Side-chain replacements in a minibinder against PqqD

The target is the pyrroloquinoline quinone biosynthesis protein PqqD from an unclassified Candidatus Omnitrophota organism: MVSLENKFIRNNDIAWRVIDGEALVVSPKDSLIYPLNDVGARIWELLDGKRTVSDIASIICGEFEGDGKAIQDDVMDFIEDLSKAGLVNGAS

The starting design is an 86-residue helical minibinder: SEMEFYKKRLKENAMVFVEAFGINEEEFDAIFEEEDSEEKLEEKLFELILKYAKEVGGFTEEQIEKAFKMIVKATKKEVEKWKKAQ

Folding the sequences together gives this model.
């Protein structure tokens, strides 16, 4: 379960590229290709082990339109999905 | 030129596949040095990516084609934005 005070970092083994605000994430070990839209790509870029989930949600709120609570919930759900897919790890 | 910009951007964007599948950089670079045609460039690049993805295993050709088409489409959007900024 992802919490707001947690930090996550992209797995080193993942190849990725942001292109025109969207992203492609490739895990050869897991045979995964995971395309990300503009919001997802931005969240992915911020998953550097230095920001809490709360910090990321705040940044997304400043950059994209939406209800702040709904964005926070969506960011938490998205990071949980990435973690379940093995694309990110807890950082502390 | 538009073609030179496209080649530069496509090459940088396709690095995700080079890193993911361990594509030989000399083979990769050669495609971008040789081709004057957008269609031929994309065809040869896709074939190279697919070759190395098959060696890694676990990916269907359809998965690789969809990912490649996403990269090409996104790259062409970068080119269109660059053209408007000229």
């Amino acid at each position: 379960m992802v919490s707001l005070e947690n930090k996550f970092i992209r797995n080193n083994d993942i190849a990725w590229r942001v292109i025109d605000g969207e992203a492609l994430v490739v895990s050869p070990k897991d045979s995964l290709i995971y395309p990300l839209n503009d919001v997802g790509a931005r969240i992915w870029e911020l998953l550097d082990g230095k920001r809490t989930v709360s910090d990321i949600a705040s940044i997304i709120c400043g950059e994209f339109e939406g209800d702040g609570k709904a964005i926070q919930d969506d960011v938490m759900d998205f990071i949980e999905d990435l973690s379940k897919a093995g694309l990110v790890n807890g950082a502390s | 030129s538009e073609m030179e910009f496209y080649k530069k951007r496509l090459k940088e964007n396709a690095m995700v596949f080079v890193e993911a599948f361990g594509i030989n950089e000399e083979e990769f670079d050669a495609i971008f040095e040789e081709e004057d045609s957008e269609e031929k460039l994309e065809e040869k690049l896709f074939e190279l990516i697919l070759k190395y993805a098959k060696e890694v295993g676990g990916f269907t050709e359809e998965q690789i084609e969809k990912a490649f088409k996403m990269i090409v489409k996104a790259t062409k959007k970068e080119v269109e934005k660059w053209k408007k900024a000229q």

The binder lays helices 1 and 4 across the target's strands. On helix 1, Glu12 and Asn13 hold the target's Arg17, while Val16, Phe17, Ala20 and Phe21 cover a largely hydrophobic surface. Helix 4 lies over the target's Ile19 and Leu24, and the binder's loop residue Phe59 sits by the target's Ile33. All structures and changes in binding here are computational predictions, unconfirmed by measurement. Each mutant is built on and compared with the incumbent, the best design so far, and replaced residues are always the binder's.

The first mutant combines Glu19 to Val on helix 1 with Glu78 to Arg on helix 4. The glutamates graze the target's Ala15 and rest on its Asp20, respectively. The predicted bond with the target is far weaker. Val19 packs on Ala15, but Arg78 finds no steady partner and the binder's Glu12 loses its salt bridge. Removing two acids may suit the region around the target's Arg17 poorly.

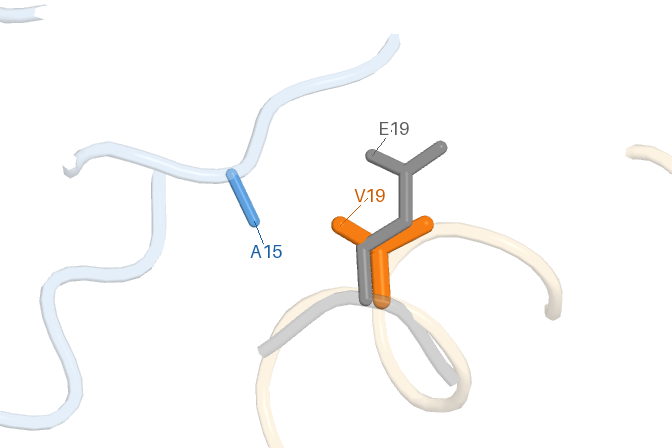
Glu19 to Val beside the target's Ala15, with the old side chain gray, the new one orange and target residues blue. Each close-up shows one of several predicted models, with close polar atoms joined by dashes; the discussion ignores those that don't recur across predictions.

Next come Gly57 to Gln, in the loop skimming the target's Ser31, and Ala67 to Phe, on helix 4 over its Leu24 and Ile33. Predicted binding worsens sharply. Phe67 reaches the target's Pro35, but the binder's Phe17, Phe21 and Met70 all lose contacts, suggesting that the ring props the surfaces apart.

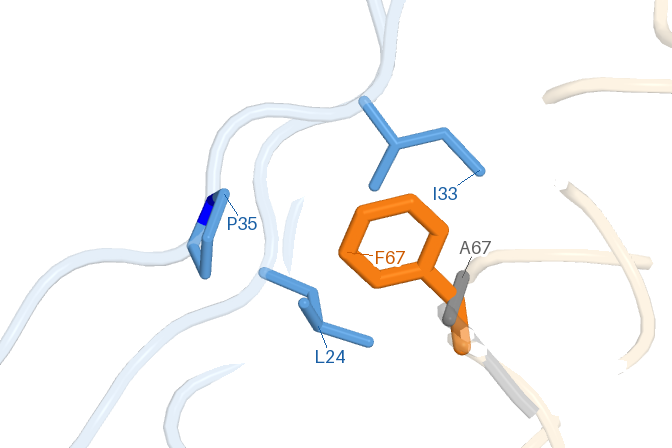
Ala67 to Phe with the target's Leu24, Ile33 and Pro35.

Asn13 to Asp alters a hydrogen-bond partner of the target's Arg17 that also touches its Ile19, while Val72 to Leu has no steady contact to disturb. Together they make a much poorer predicted binder. Asp13 forms a salt bridge with Arg17, but the binder's Glu12 loses its own and the Ile19 contact goes. The new charge may merely displace an existing pairing.

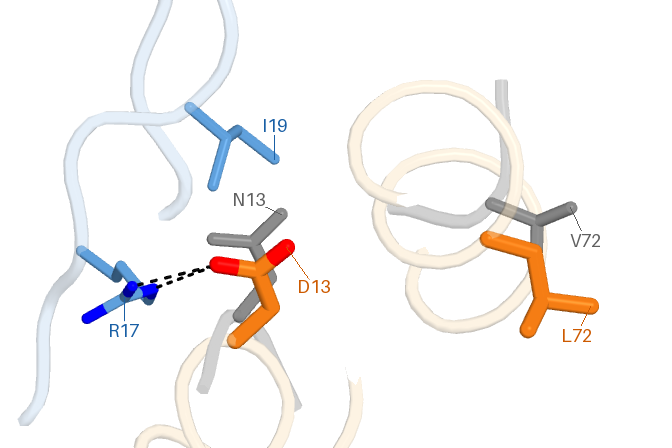
Asn13 to Asp and Val72 to Leu, with the target's Arg17 and Ile19.

Ala67 to Gly removes the methyl on the target's Leu24 and Ile33, and Lys73 to Arg changes a helix 4 residue without a steady partner. This mutant should bind more avidly, and it becomes the incumbent, carrying both replacements forward. Gly67 hardly touches the target, but the binder's Arg73 and Lys77 both pair with the target's Glu22, and its Gln63 hydrogen-bonds to the target's Ser31 backbone. Closer seating, better charge pairing or both could be responsible.

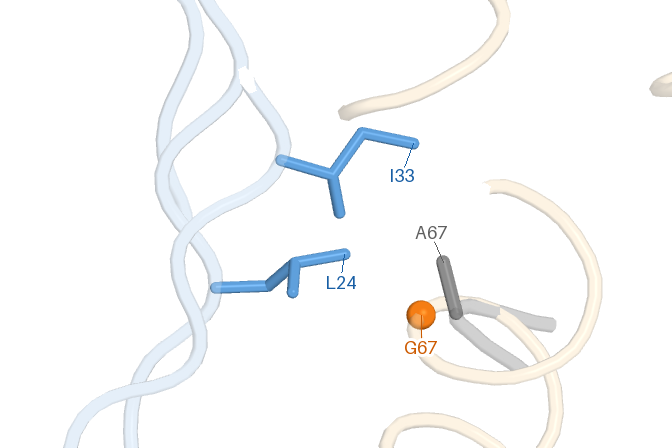
Ala67 to Gly over the target's Leu24 and Ile33.

Phe59 to His changes the ring against the target's Pro28, Ser31, Leu32 and Ile33, and Lys77 to Glu reverses a partner of its Glu22. The result is likely a looser binder. His59 hydrogen-bonds to the target's Ser27 backbone but leaves Pro28, and Glu77 sits near the target's Asp20. Both charge repulsion and reduced hydrophobic cover are plausible costs.

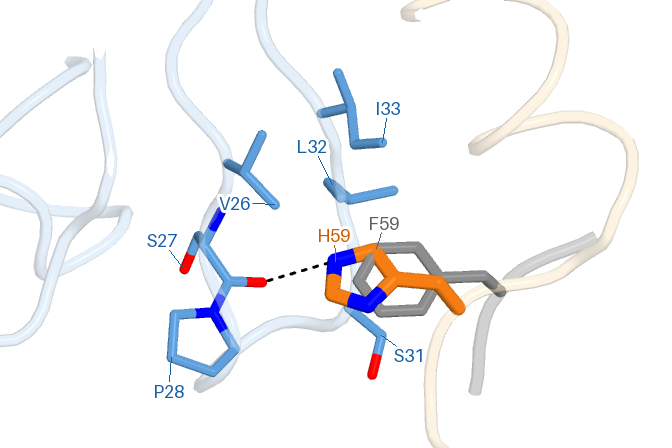
Phe59 to His among the target's Pro28, Ser31, Leu32 and Ile33.

Glu12 to Arg and Lys77 to Asn replace salt-bridge partners of the target's Arg17 and Glu22, respectively. The modelled bond is about as strong as before, and the incumbent stays. Arg12 keeps the backbone hydrogen bond and packs on Arg17 despite their like charges, while Asn77 hydrogen-bonds to the target's Asp20. Apparently neither bridge is indispensable when other contacts compensate.

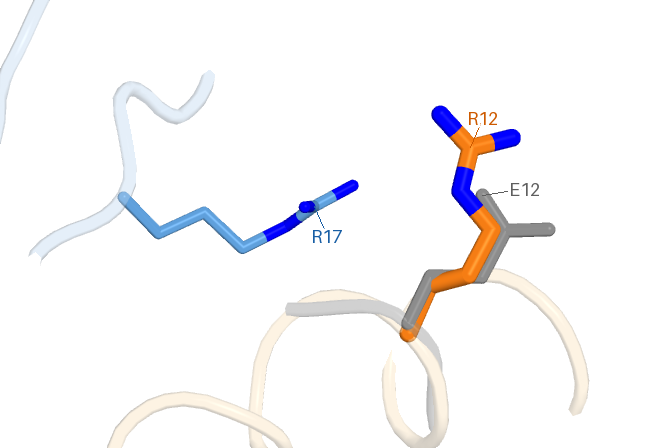
Ala at position 20 is not the focus here; shown is Glu12 to Arg beside the target's Arg17.

Ala20 to Arg enlarges a residue on the target's Val26, and Glu78 to Val shortens one now resting on its Ile19. Computed binding falls steeply. Arg20 reaches the target's Pro28 and Val78 its Asp20, but the binder's Phe21 leaves Val26 and its Phe59 leaves Pro28. The long, charged side chain may crowd out both rings.

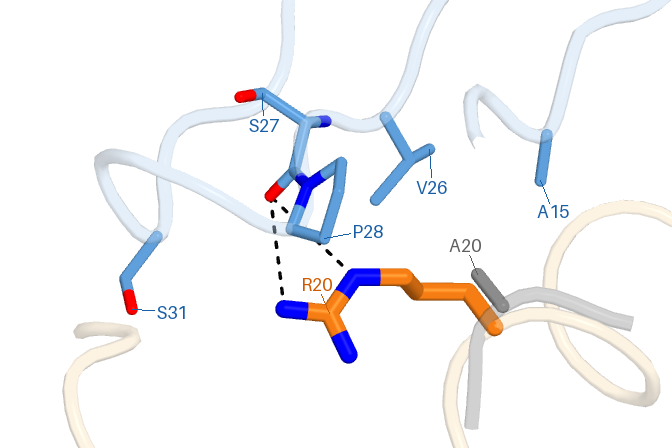
Ala20 to Arg near the target's Val26 and Pro28.

Glu19 to Trp, at the fringe by the target's Ala15, comes with Met70 to Leu, over its Glu22, Ala23 and Leu24. The pair makes a poorer predicted binder. Trp19 only brushes the surface, Leu70 trades Glu22 for the target's Pro35, and the binder's Glu12 loses its bridge. The added bulk seems to buy little packing.

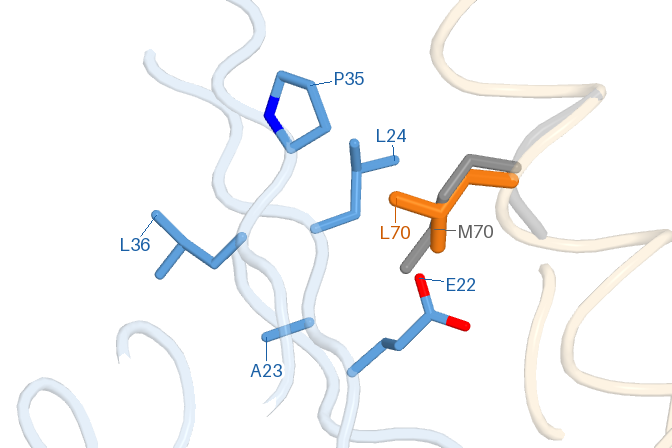
Met70 to Leu with the target's Glu22, Ala23, Leu24 and Pro35.

Ala20 to Lys revisits the contact with the target's Val26, while Arg73 to Tyr replaces a partner of its Glu22. This binder should hold on far less avidly. It cannot be placed reliably on the target, so there are no contacts to interpret, though a long cation at position 20 has now accompanied two large setbacks.

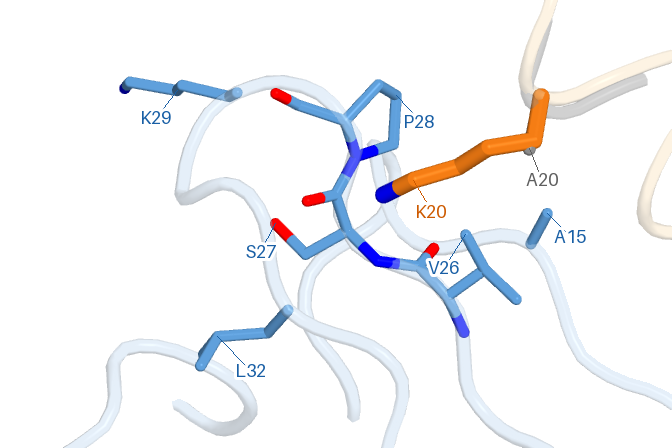
Ala20 to Lys near the target's Val26 and Pro28, with the mutant laid onto the incumbent's pose.

Glu12 to Trp changes a partner of the target's Arg17, and Thr75 to Asp a helix 4 residue grazing its Ile19. The mutant is likely a much looser binder. Trp12 keeps the backbone hydrogen bond, but the binder's Asn13 and Lys77 lose their polar links. Since arginine is tolerated at position 12, ring bulk or the new acid beside hydrophobic Ile19 is a likelier cause than the lost charge.

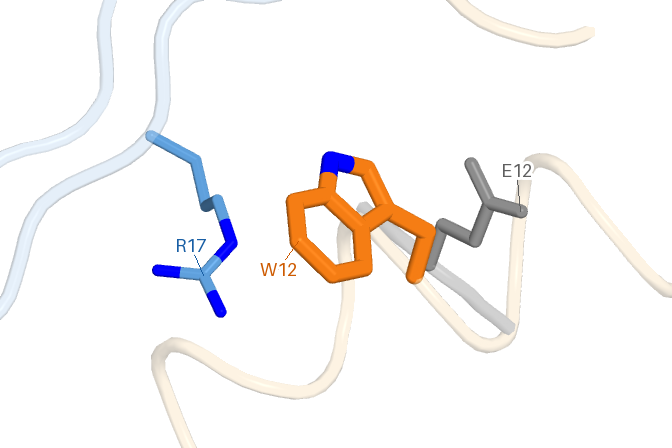
Glu12 to Trp beside the target's Arg17.

Arg73 to His and Glu78 to Asp shorten residues touching the target's Glu22 and Ile19, respectively. The predicted bond is weaker. His73 has no steady contact, and Asp78 lies near the target's like-charged Asp20. Reach probably matters along this acidic edge.

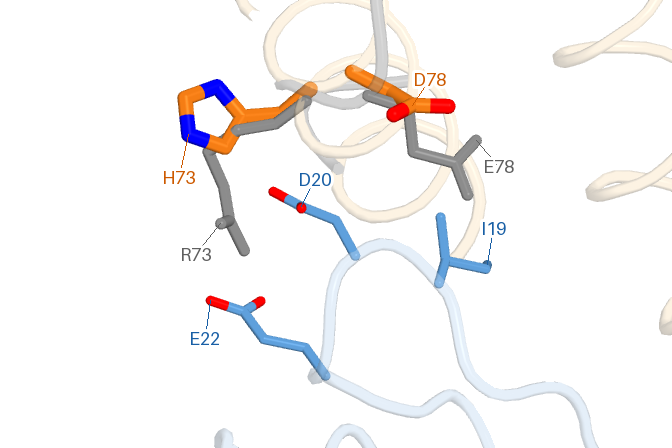
Arg73 to His and Glu78 to Asp, with the target's Ile19, Asp20 and Glu22.

Phe59 to Met, on the patch from the target's Pro28 to Ile33, is paired with Met70 to Phe, over its Glu22 to Leu24. Predicted binding holds, and the incumbent stays. Met59 keeps the ring's partners, while Phe70 exchanges Glu22 for the target's Pro35. Both sites seem to accept another sizeable hydrophobic group.

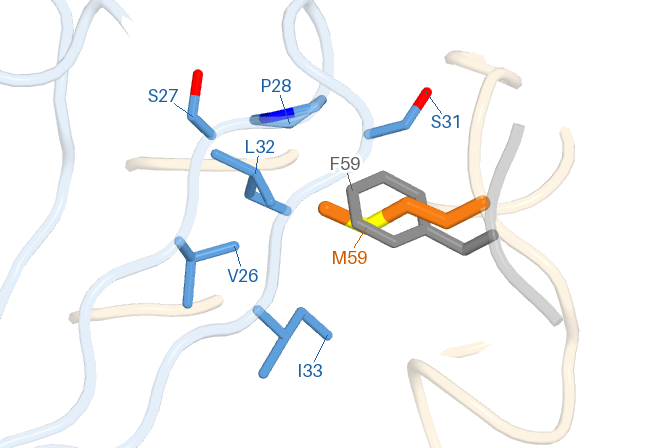
Phe59 to Met among the target's Pro28, Ser31, Leu32 and Ile33.

Asn13 to Ile changes a hydrogen-bond partner of the target's Arg17, and Val16 to Ile enlarges a residue on its Ala15 and Trp16. These make a far poorer binder in the model. Ile16 spreads onto the target's Arg17, Leu24 and Val26, but Ile13 cannot form the hydrogen bond and the binder's Glu12 loses its bridge. Extra packing apparently fails to repay the disturbed polar contacts.

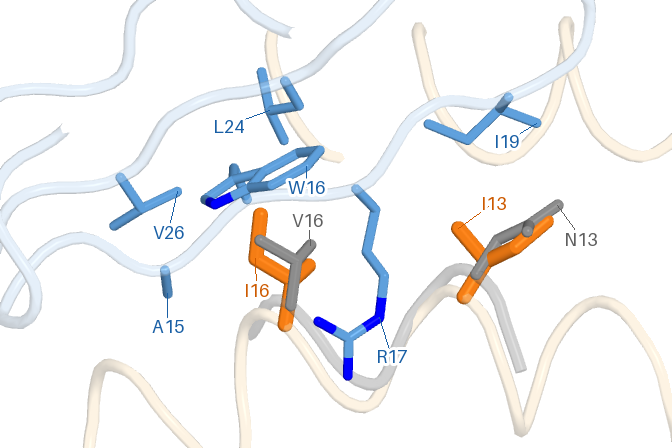
Asn13 to Ile and Val16 to Ile, with the target's Trp16, Arg17, Ile19 and Leu24.

Glu19 to Pro falls within helix 1, near the target's Ala15, and Phe59 to Arg on the patch around its Leu32. This mutant should bind much less avidly. Arg59 hydrogen-bonds to the target's Ser31 but leaves its Pro28, and the binder's Gln63 loses its bond to Ser31. Proline may also distort the helix, so either replacement could be costly.

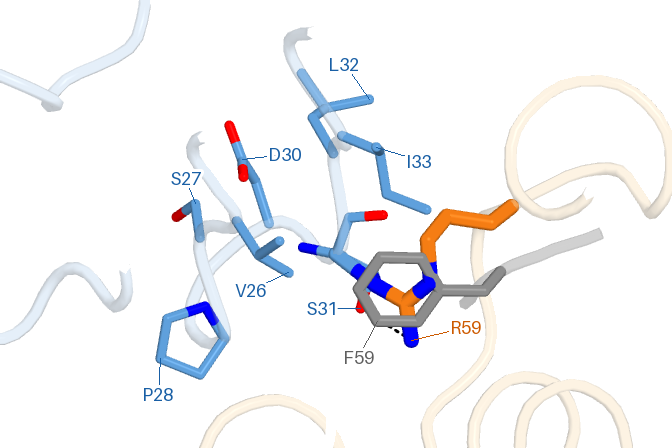
Phe59 to Arg among the target's Pro28, Ser31, Leu32 and Ile33.

Glu12 to Lys alters the pairing with the target's Arg17, and Val16 to Ala trims the contact with its Ala15 and Trp16. The outcome is likely a looser binder. Ala16 slips off Ala15, Lys12 loses even the backbone hydrogen bond, and the binder's Asn13 also lets go of Arg17. Helix 1 probably loses much of its anchoring.

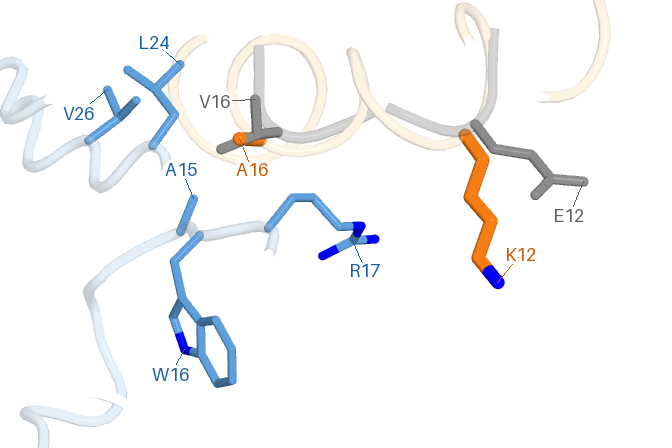
Glu12 to Lys and Val16 to Ala, with the target's Ala15, Trp16 and Arg17.

Phe17 to Tyr and Ile71 to Trp enlarge two residues on the target's Leu24, the latter also touching its Ile19. The computed bond is far weaker. Tyr17 stays on Leu24 and Trp71 extends to the target's Arg17 and Ala23, but the binder's Glu12 bridge and Gln63 hydrogen bond disappear. The center of the interface may be overfilled.

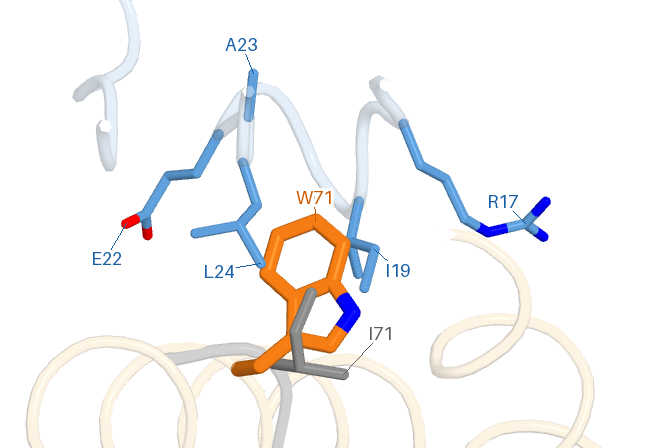
Ile71 to Trp with the target's Arg17, Ile19, Ala23 and Leu24.

Ile64 to Val and Ala74 to Leu change helix 4 residues on the target's Ile33 and Ile19, respectively. Predicted binding improves, and both are kept. Val64 nearly withdraws from Ile33, while Leu74 covers Ile19 and the target's Glu22, and the binder's Met70 shifts toward the target's Pro35. Leucine plausibly fills spare room, though the two contributions cannot be separated.

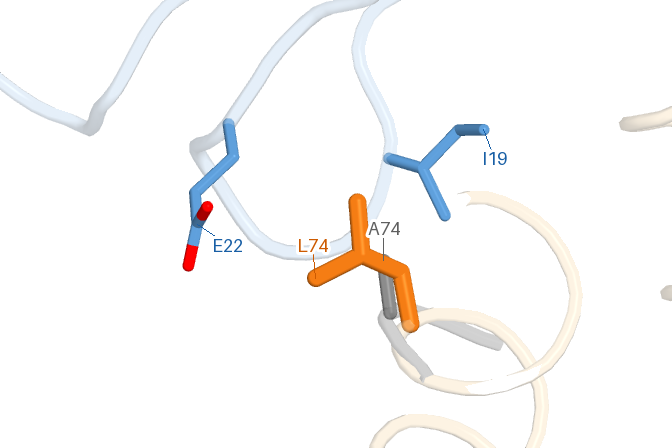
Ala74 to Leu against the target's Ile19 and Glu22.

That mutant is the overall best, with a confidently modelled interface and far better predicted binding than the start. It carries Ile64 to Val, Ala67 to Gly, Lys73 to Arg and Ala74 to Leu: SEMEFYKKRLKENAMVFVEAFGINEEEFDAIFEEEDSEEKLEEKLFELILKYAKEVGGFTEEQVEKGFKMIVRLTKKEVEKWKKAQ

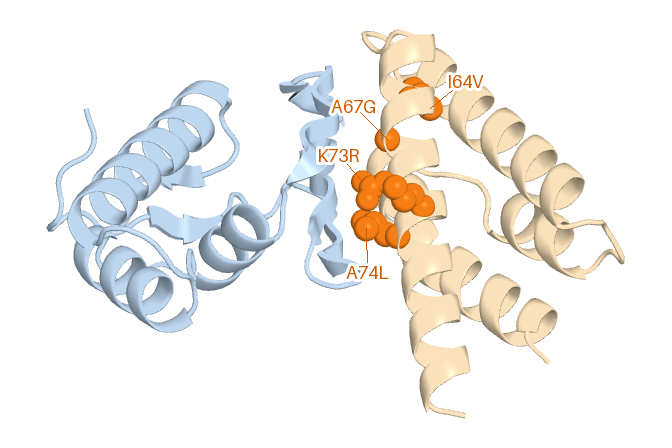
The final complex, with the target pale blue, the binder pale orange and side chains that differ from the start as orange spheres.

The predictions favor a closely fitted hydrophobic center on this target. That means keeping the binder's Val16, Phe17 and Ile71, small residues at its positions 20 and 67, and leucine at 74 over the target's Ile19. Binder position 59 suits phenylalanine or methionine against the target's Pro28, Leu32 and Ile33, and position 70 also appears to accept either.

Around that center, they favor the binder's Asn13 and a backbone hydrogen bond from position 12 to the target's Arg17, and its Gln63 against the target's Ser31 backbone. The target's Glu22 and Asp20 suit long basic side chains at binder positions 73, 77 and 81, while position 78 fares best as glutamate. They disfavor large rings at binder positions 67 and 71, long cations at 20, polar residues at 59, proline in helix 1 and new acids near the target's Asp20. Because every replacement came with a partner, these preferences are inferences from pairs.